Mutating a nanobody against a Veillonella DUF3343 protein

The target is a DUF3343 domain-containing protein from Veillonella.

Target sequence: YYKSVRYYGFYCRRKFSEIIMDIVILFTSYYFADKTDKILTKEGLDFKLIPVPTEISDACGLAIRIKPELLTSVQQIMEENRISSSHIYYYEKGKKPILYK

Starting nanobody, numbered sequentially along the chain: EVQLQASGGGFVQPGGSLRLSCAASGYDFSDYNMGWFRQAPGKEREFVSAIYRGKYGFTYYADSVKGRFTISRDNSKNTVYLQMNSLRAEDTATYYCAPFRWSVDSDYIYPYAYWGQGTQVTVSS

In silico complex, binder last:
Amino acid sequence: YYKSVRYYGFYCRRKFSEIIMDIVILFTSYYFADKTDKILTKEGLDFKLIPVPTEISDACGLAIRIKPELLTSVQQIMEENRISSSHIYYYEKGKKPILYK
Amino acid sequence: EVQLQASGGGFVQPGGSLRLSCAASGYDFSDYNMGWFRQAPGKEREFVSAIYRGKYGFTYYADSVKGRFTISRDNSKNTVYLQMNSLRAEDTATYYCAPFRWSVDSDYIYPYAYWGQGTQVTVSS
Repeated sequence: YYKSVRYYGFYCRRKFSEIIMDIVILFTSYYFADKTDKILTKEGLDFKLIPVPTEISDACGLAIRIKPELLTSVQQIMEENRISSSHIYYYEKGKKPILYK
Repeated sequence: EVQLQASGGGFVQPGGSLRLSCAASGYDFSDYNMGWFRQAPGKEREFVSAIYRGKYGFTYYADSVKGRFTISRDNSKNTVYLQMNSLRAEDTATYYCAPFRWSVDSDYIYPYAYWGQGTQVTVSS
């Protein structure tokens, strides 16, 4: 209720991907996670900075979660800004993650 | 007051081309992601294309228009464009522009409710 805001005339389903899982990108350091957070925020991309999900690893760390449609764009940003990631997963809460790379 | 005025529609034969423009005013245009949306009679308004703010200017397209439509923006003119090529009868609709947000937690997009009248595109033989 308090987090739901309905927009007039827009119930556009995501038609960009048949995959219902999100993408989670793990970073080799907190520095890279923070740098990615700042750049994606400035560029207006939709993402969340999250603790690494326990389905992926019990280790402490930061990751970003995005929709699959944004992966190529985020990878371009990371490459151009020399941001190192460790692993990328298809992710759904409560299910075994699937390694993307 | 925020205003969004779409123009450039018209009648065109299948396979033809049109270029839509959307002039924006009343807000800092360069700070917002912009999208094109369309609505045919008796159908829900649907997403067509998006262009993100910032220097990378990423673009996204609905599957039904990918490869045929090209979105662009000119921040100096507060204007977003939609180049529509290889038009088909199913592209017939009123076209609207709006700033929007996506949410990673939702299957919906969040347009700001500043609709103009749109511009009519009619594709018929």

All structures and binding outcomes here are computed predictions that have not been tested by experiment.

Step 1 applies N33R+W102R to the nanobody. Asn33, in CDR1, hydrogen-bonds to the backbone of target Gly44, while Trp102, in CDR3, lies against target Arg14, Phe16 and Asp46. Computed binding goes down sharply, and the variant cannot be placed reliably on the target. Losing the broad indole ring and adding positive charge near target Arg14 may both contribute. Only variants that rank higher are carried forward, so the starting nanobody remains the working design.

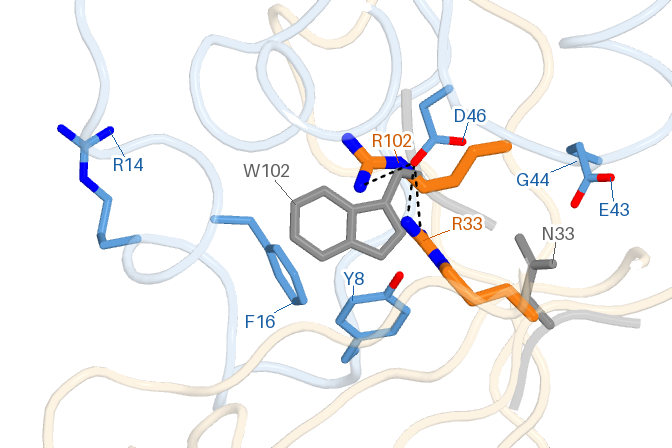
N33R+W102R near target Arg14, Phe16, Gly44 and Asp46, with old side chains gray, new ones orange and target residues blue. Each close-up shows one of several predicted models, with close polar atoms joined by dashes; the text counts only contacts that most of the models share.

Step 2 makes three CDR3 mutations, V104I+Y108E+P111G. Val104 sits among target Phe47, Lys48, Arg65 and Ile66, Tyr108 rests on target Tyr11, and Pro111 only grazes target Tyr7, Tyr8 and Phe10. The variant ranks higher and becomes the working design. Ile104 keeps the valine's neighbors and adds a backbone hydrogen bond to target Arg65. Glu108 meets target Phe10 and forms a salt bridge with Arg13, while Gly111 pairs backbone to backbone with target Gly9. Fuller packing, a complementary charge and a restored backbone NH, which proline lacks, could each help.

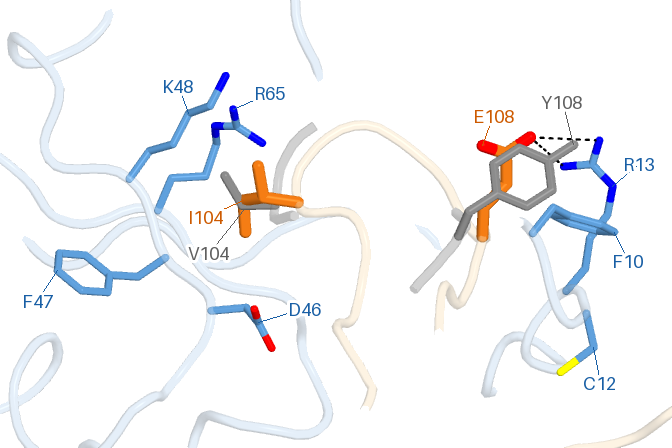
V104I+Y108E among target Phe10, Arg13, Phe47, Lys48 and Arg65.

Step 3 tries D28T+W102R. Asp28, in CDR1, touches target Tyr2, and Trp102 now rests on target Arg14 and Asp46. The pair ranks lower than the working design. The nanobody shifts, leaving Thr28 without a steady partner and Arg102 only brushing target Gly44, Leu45 and Asp46. A flexible arginine may be a poor replacement for a flat ring, even beside an acidic residue.

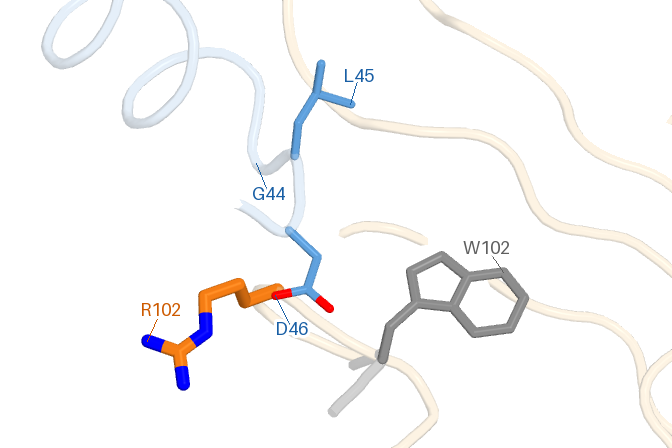
W102R near target Gly44, Leu45 and Asp46, with the earlier binder overlaid on the new pose.

Step 4 is S103R+G111L+Y114E, all in CDR3. Ser103 lightly touches target Lys67, Gly111 bonds to target Gly9, and Tyr114 lies against target Tyr7. Computed binding goes down. In a shifted pose, Leu111 bonds to the backbone of target Val5 and contacts Tyr7, while Arg103 and Glu114 hardly engage the target. The leucine may be too bulky for the backbone pairing that glycine allows.

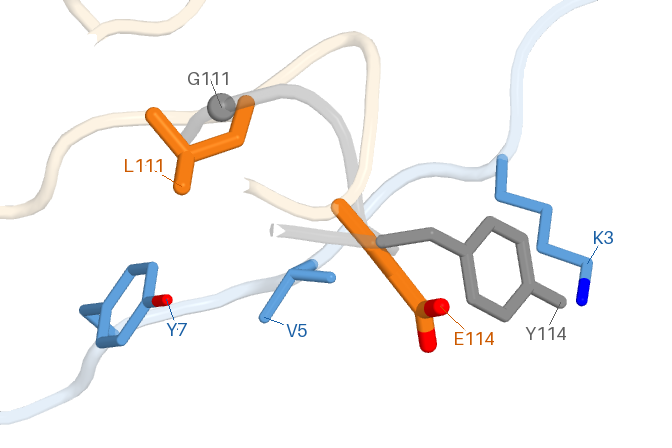
G111L+Y114E near target Lys3, Val5 and Tyr7, with the earlier binder overlaid on the new pose.

Step 5 combines Y27R+Y52R+G57D. Tyr27, in CDR1, contacts target Val5. In CDR2, Tyr52 covers target Gly44 and Leu45 and hydrogen-bonds to Asp46, whereas Gly57 has no steady partner. This variant ranks far lower. No dependable pose emerges, so the cause is uncertain, though trading two contacting rings for charged chains plausibly costs packing.

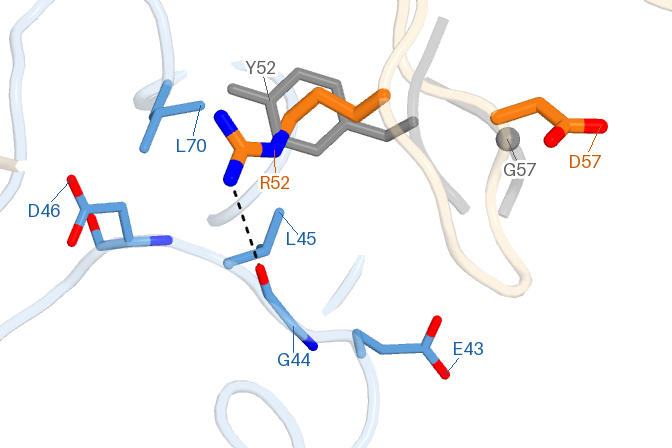
Y52R+G57D beside target Glu43, Gly44, Leu45, Asp46 and Leu70.

Step 6 introduces F58M+P99I+D105R. Phe58, in CDR2, lies against target Leu45 and the helix residues Ser73, Gln76 and Ile77. In CDR3, Pro99 touches target Val5, and Asp105 forms salt bridges with target Lys48 and Arg65. Computed binding goes down steeply, and the arrangement of the complex is uncertain. Arg105 would face two positive side chains, making repulsion a reasonable guess, although the other mutations may also matter.

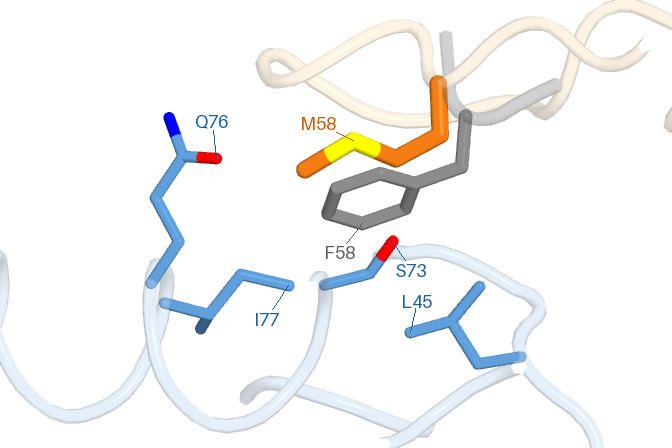
F58M beside target Leu45, Ser73, Gln76 and Ile77.

Step 7 tests Y32T+Y56L+G57Y. Tyr32, in CDR1, contacts target Val5 and bonds to its backbone. Tyr56, in CDR2, rests on target Glu43 and Ile77 and hydrogen-bonds to Asn81, while Gly57 makes no lasting contact. The result ranks far lower, with no trustworthy pose. Leucine lacks tyrosine's hydrogen-bonding hydroxyl, and replacing glycine may restrict the loop, but neither effect is isolated.

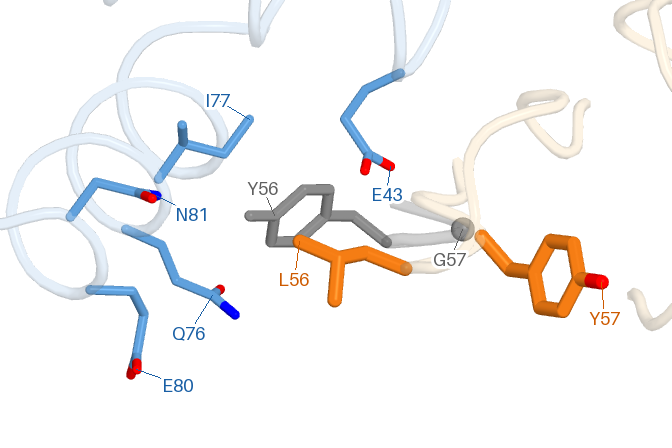
Y56L+G57Y near target Glu43, Ile77, Glu80 and Asn81.

Step 8 makes D28T+W102R+Y110E. Asp28 touches target Tyr2, Trp102 meets target Arg14 and Asp46, and Tyr110, in CDR3, lies along target Tyr8, Gly9 and Phe10. Computed binding goes down. The nanobody moves, bringing Arg102 against target Phe10, Tyr11 and Asp46, while Glu110 merely skims target Tyr2 through Val5. Removing two aromatic side chains probably loosens the seating of CDR3.

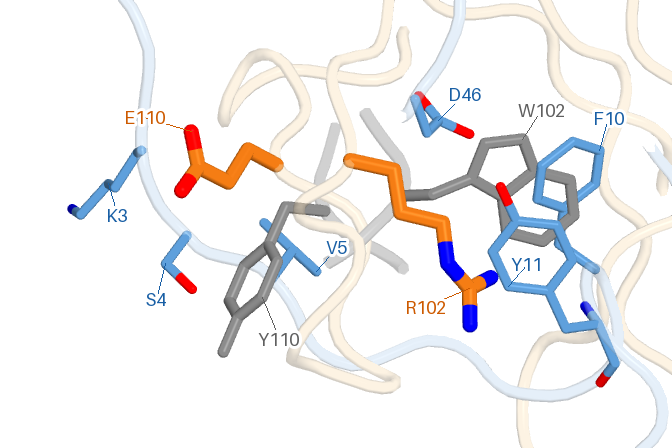
W102R+Y110E near target Val5, Phe10, Tyr11 and Asp46, with the earlier binder overlaid on the new pose.

Step 9 is Y27G+D28I+Y112K. Tyr27 and Asp28 contact target Val5 and Tyr2, respectively. Tyr112, in CDR3, also touches target Val5 and makes a backbone hydrogen bond to Tyr11. The variant ranks much lower. It adopts a different pose in which none of the new residues holds a steady contact, suggesting that the old ones help position the nanobody along the target's N-terminal stretch.

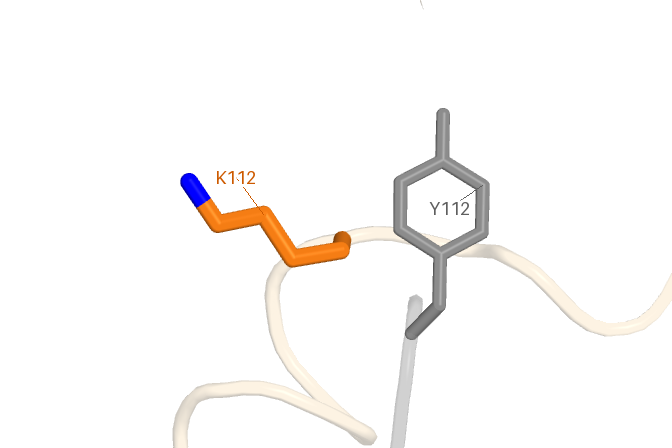
Y112K, with the earlier binder overlaid on the new pose.

Step 10 tries I104G+G111S. Ile104 nestles among target Phe47, Lys48, Arg65 and Ile66, and Gly111 pairs with target Gly9. Computed binding goes down by a wide margin. Gly104 retains only a glancing contact with target Asp46, and Ser111 lacks the bond to target Gly9. Glycine has no side chain to fill the isoleucine's space, and even a small side chain at binder position 111 may disturb the backbone pairing.

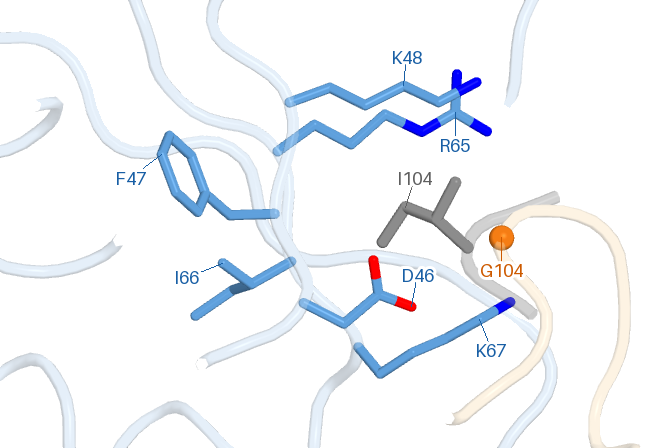
I104G among target Asp46, Phe47, Lys48, Arg65, Ile66 and Lys67.

Step 11 pairs F58I+Y112H. Phe58 contacts target Leu45, Ser73, Gln76 and Ile77, while Tyr112 engages target Val5 and Tyr11. This design ranks far below the working design. The pose shifts, with Ile58 keeping only target Leu45 and Ser73, and His112 just reaching target Arg6. The lost backbone bond to target Tyr11 may matter, but the two mutations cannot be judged separately.

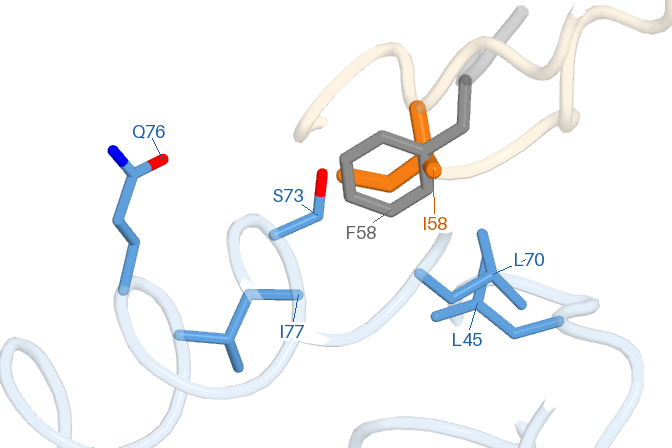
F58I beside target Leu45, Leu70, Ser73, Gln76 and Ile77.

Step 12 introduces D28T+Y56R. Asp28 touches target Tyr2, and Tyr56 contacts target Glu43, Ile77 and Asn81. Computed binding goes down sharply. Arg56 still lies against target Glu43 and Ile77 and gains salt bridges with Glu43 and Glu80, but the hydrogen bond to target Asn81 disappears, as do the backbone bonds from binder positions 55 and 56 to target Glu43. Thr28 has no steady contact. Surface salt bridges compete with water and may not repay these losses.

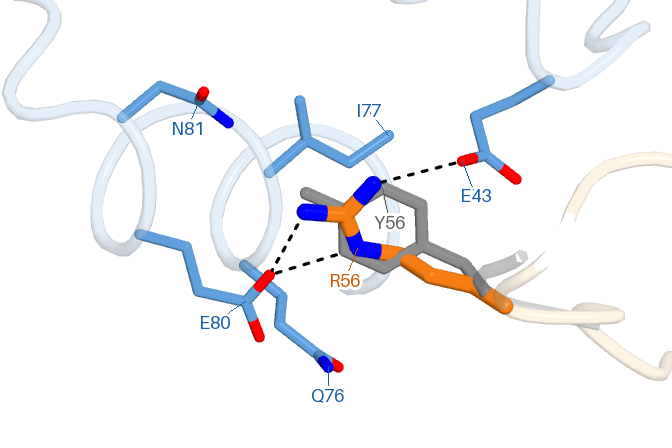
Y56R beside target Glu43, Ile77, Glu80 and Asn81.

Step 13 tests R53N+I104R. Arg53, in CDR2, hydrogen-bonds to the backbone of target Thr41 and Lys42, near a helix end, and Ile104 occupies its site by target Phe47 and Ile66. The pair ranks far lower. In the shifted complex, Asn53 makes only faint contact, and Arg104 reaches toward target Asp37 and Thr41, forming a salt bridge and a hydrogen bond. Asparagine is probably too short to reach the helix end, and the new polar contacts seem a poor exchange for the isoleucine's packing.

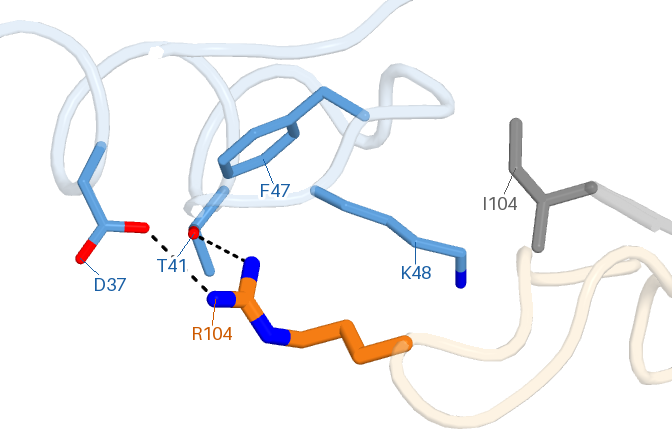
I104R near target Asp37, Thr41, Phe47 and Lys48, with the earlier binder overlaid on the new pose.

Step 14 combines G57P+D105V+E108D. Gly57 has no steady partner, Asp105 pairs with target Lys48 and Arg65, and Glu108 touches target Phe10 and pairs with Arg13. Computed binding goes far down, leaving no reliable pose to inspect. Valine cannot form salt bridges, aspartate has less reach than glutamate, and proline constrains the backbone, so any of the three could contribute.

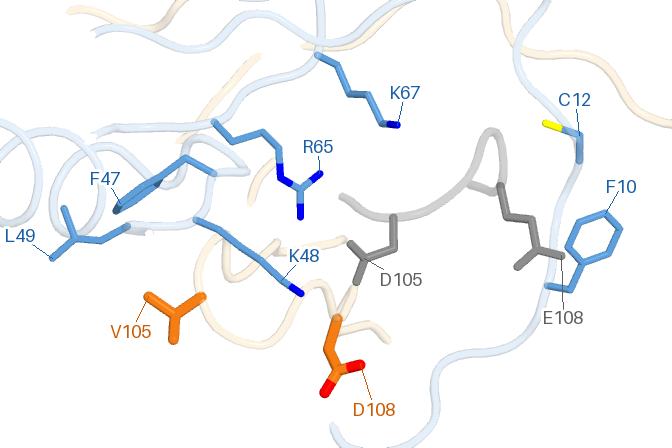
D105V+E108D near target Phe10, Lys48 and Arg65, with the variant overlaid on the earlier pose.

Step 15 makes D107N+A113S in CDR3. Asp107 forms a salt bridge with target Arg13 and a backbone bond with Arg14. Ala113 sits against target Tyr7 and pairs with its backbone. The variant ranks much lower. The nanobody takes up a different pose, with neither new residue in steady contact. Although both mutations roughly preserve size, removing a charge and adding a hydroxyl may be enough to unsettle a closely fitted loop.

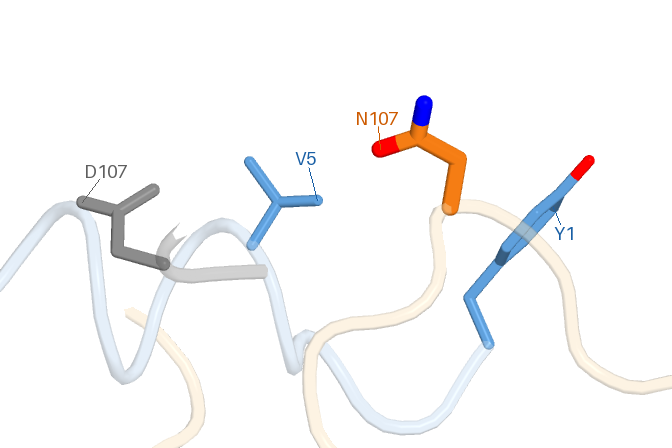
D107N with target Tyr1 and Val5, with the earlier binder overlaid on the new pose.

Step 16 is D28T+E108Y+I109P. Asp28 contacts target Tyr2, and Glu108 contacts target Phe10 and Arg13. Ile109, in CDR3, makes backbone bonds with target Tyr11 and Cys12 and leans on Cys12 and Arg14. Computed binding goes down. The pose shifts, Tyr108 meets target Arg13 without a salt bridge, and Thr28 and Pro109 have no steady partners. Proline cannot donate a backbone hydrogen bond, which likely makes it a poor fit beside this target strand.

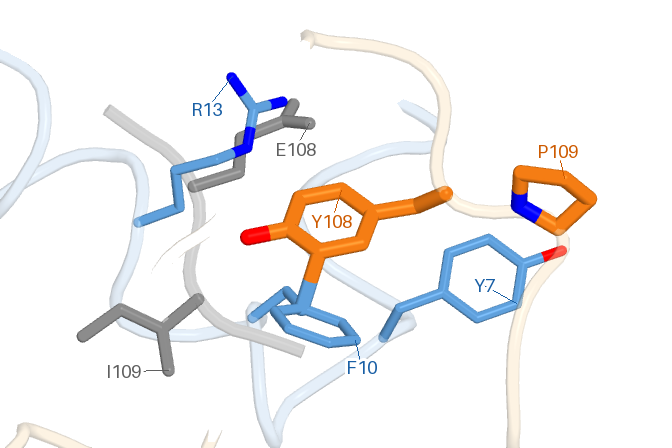
E108Y+I109P near target Tyr7, Phe10 and Arg13, with the earlier binder overlaid on the new pose.

Step 17 tries Y56T+G111Y. Tyr56 engages target Glu43, Ile77 and Asn81, and Gly111 bonds to target Gly9. The design ranks far lower and cannot be positioned with confidence. Threonine may be too short to span the tyrosine's contacts, while a large ring at binder position 111 could crowd the target strand.

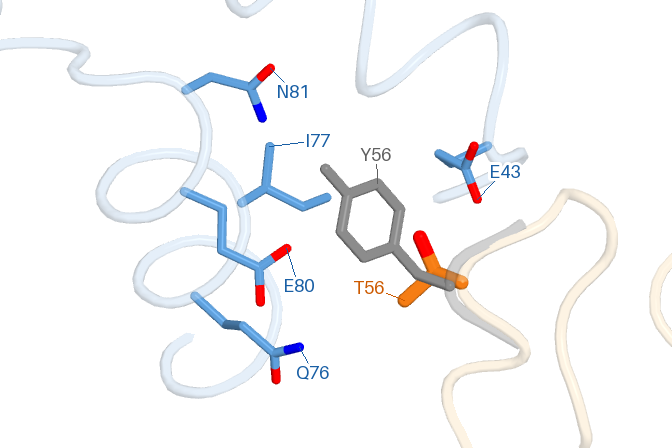
Y56T near target Glu43, Ile77 and Asn81, with the variant overlaid on the earlier pose.

Step 18 pairs F58A+R101H. Phe58 lies against target Leu45, Ser73, Gln76 and Ile77, and Arg101, in CDR3, rests on target Tyr8. Computed binding goes up, and both mutations join the working design. Ala58 only grazes target Leu45 and Ser73, and His101 scarcely meets target Tyr8, so the local contacts do not explain the gain. Elsewhere, binder Arg45, Phe47 and Tyr52 gain contacts with target Cys12, Arg14 and Leu70, respectively, although binder Tyr60 loses its hydrogen bond to target Ser73. The smaller side chains may let the surrounding surfaces settle together.

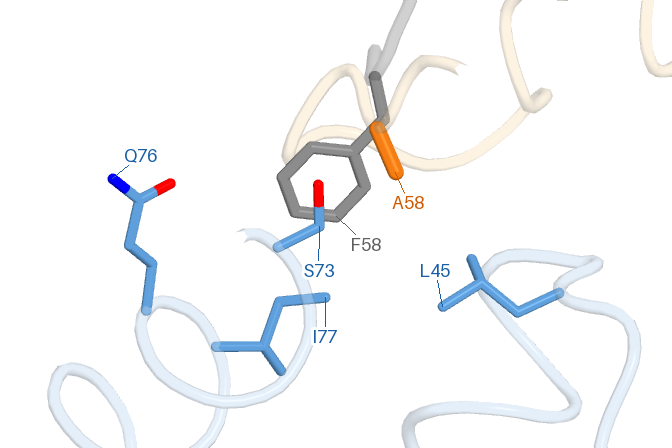
F58A beside target Leu45, Ser73, Gln76 and Ile77.

Step 19 tests W102R+I104V. Trp102 lies against target Arg14 and Asp46 and hydrogen-bonds to the latter. Ile104 contacts target Asp46 through Lys48 and Arg65 through Lys67. The variant ranks far lower and is set aside. The pose shifts, Arg102 forms salt bridges with target Asp46 and Glu69 but leaves Arg14, and Val104 covers less of the isoleucine's site. Added charge pairs again appear unable to replace close packing.

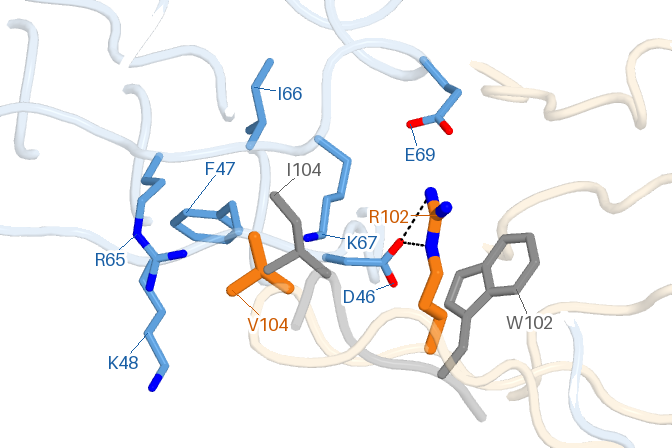
W102R+I104V near target Asp46, Phe47, Ile66 and Glu69, with the earlier binder overlaid on the new pose.

The best design overall comes from step 18 and carries F58A+R101H+V104I+Y108E+P111G. It ranks far higher than the starting nanobody, and its interface is predicted with confidence.

Final sequence: EVQLQASGGGFVQPGGSLRLSCAASGYDFSDYNMGWFRQAPGKEREFVSAIYRGKYGATYYADSVKGRFTISRDNSKNTVYLQMNSLRAEDTATYYCAPFHWSIDSDEIYGYAYWGQGTQVTVSS

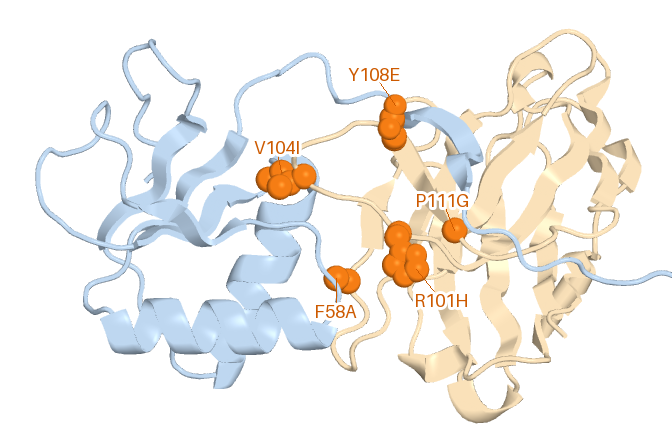
The whole final complex, with the target pale blue, the nanobody pale orange and the side chains that differ from the start as orange spheres.

Against this target, the predictions favor a CDR3 that pairs its backbone with the strand from target Gly9 to Arg14, using binder Asp107, Ile109 and Gly111, with Tyr110 and Tyr112 supplying aromatic contacts. They favor acidic side chains opposite the target's basic ones: binder Asp105 for target Lys48 and Arg65, and binder Asp107 and Glu108 for target Arg13. Packing comes from a broad ring at binder Trp102 and a branched hydrophobic side chain at Ile104.

In CDR2, the favored design keeps Tyr52 over target Gly44 through Asp46, the long Arg53 at the helix end by target Thr41 and Lys42, and Tyr56 between target Glu43, Ile77 and Asn81. Binder position 58 need not be large, at least when Ala58 accompanies His101.

The predictions argue against arginine at binder positions 56, 102 and 104, even when it makes salt bridges. They also disfavor removing the acidic side chains of CDR3, placing proline at 109 or replacing glycine at 111. Because every step changes several residues together, these preferences for individual positions remain inferences.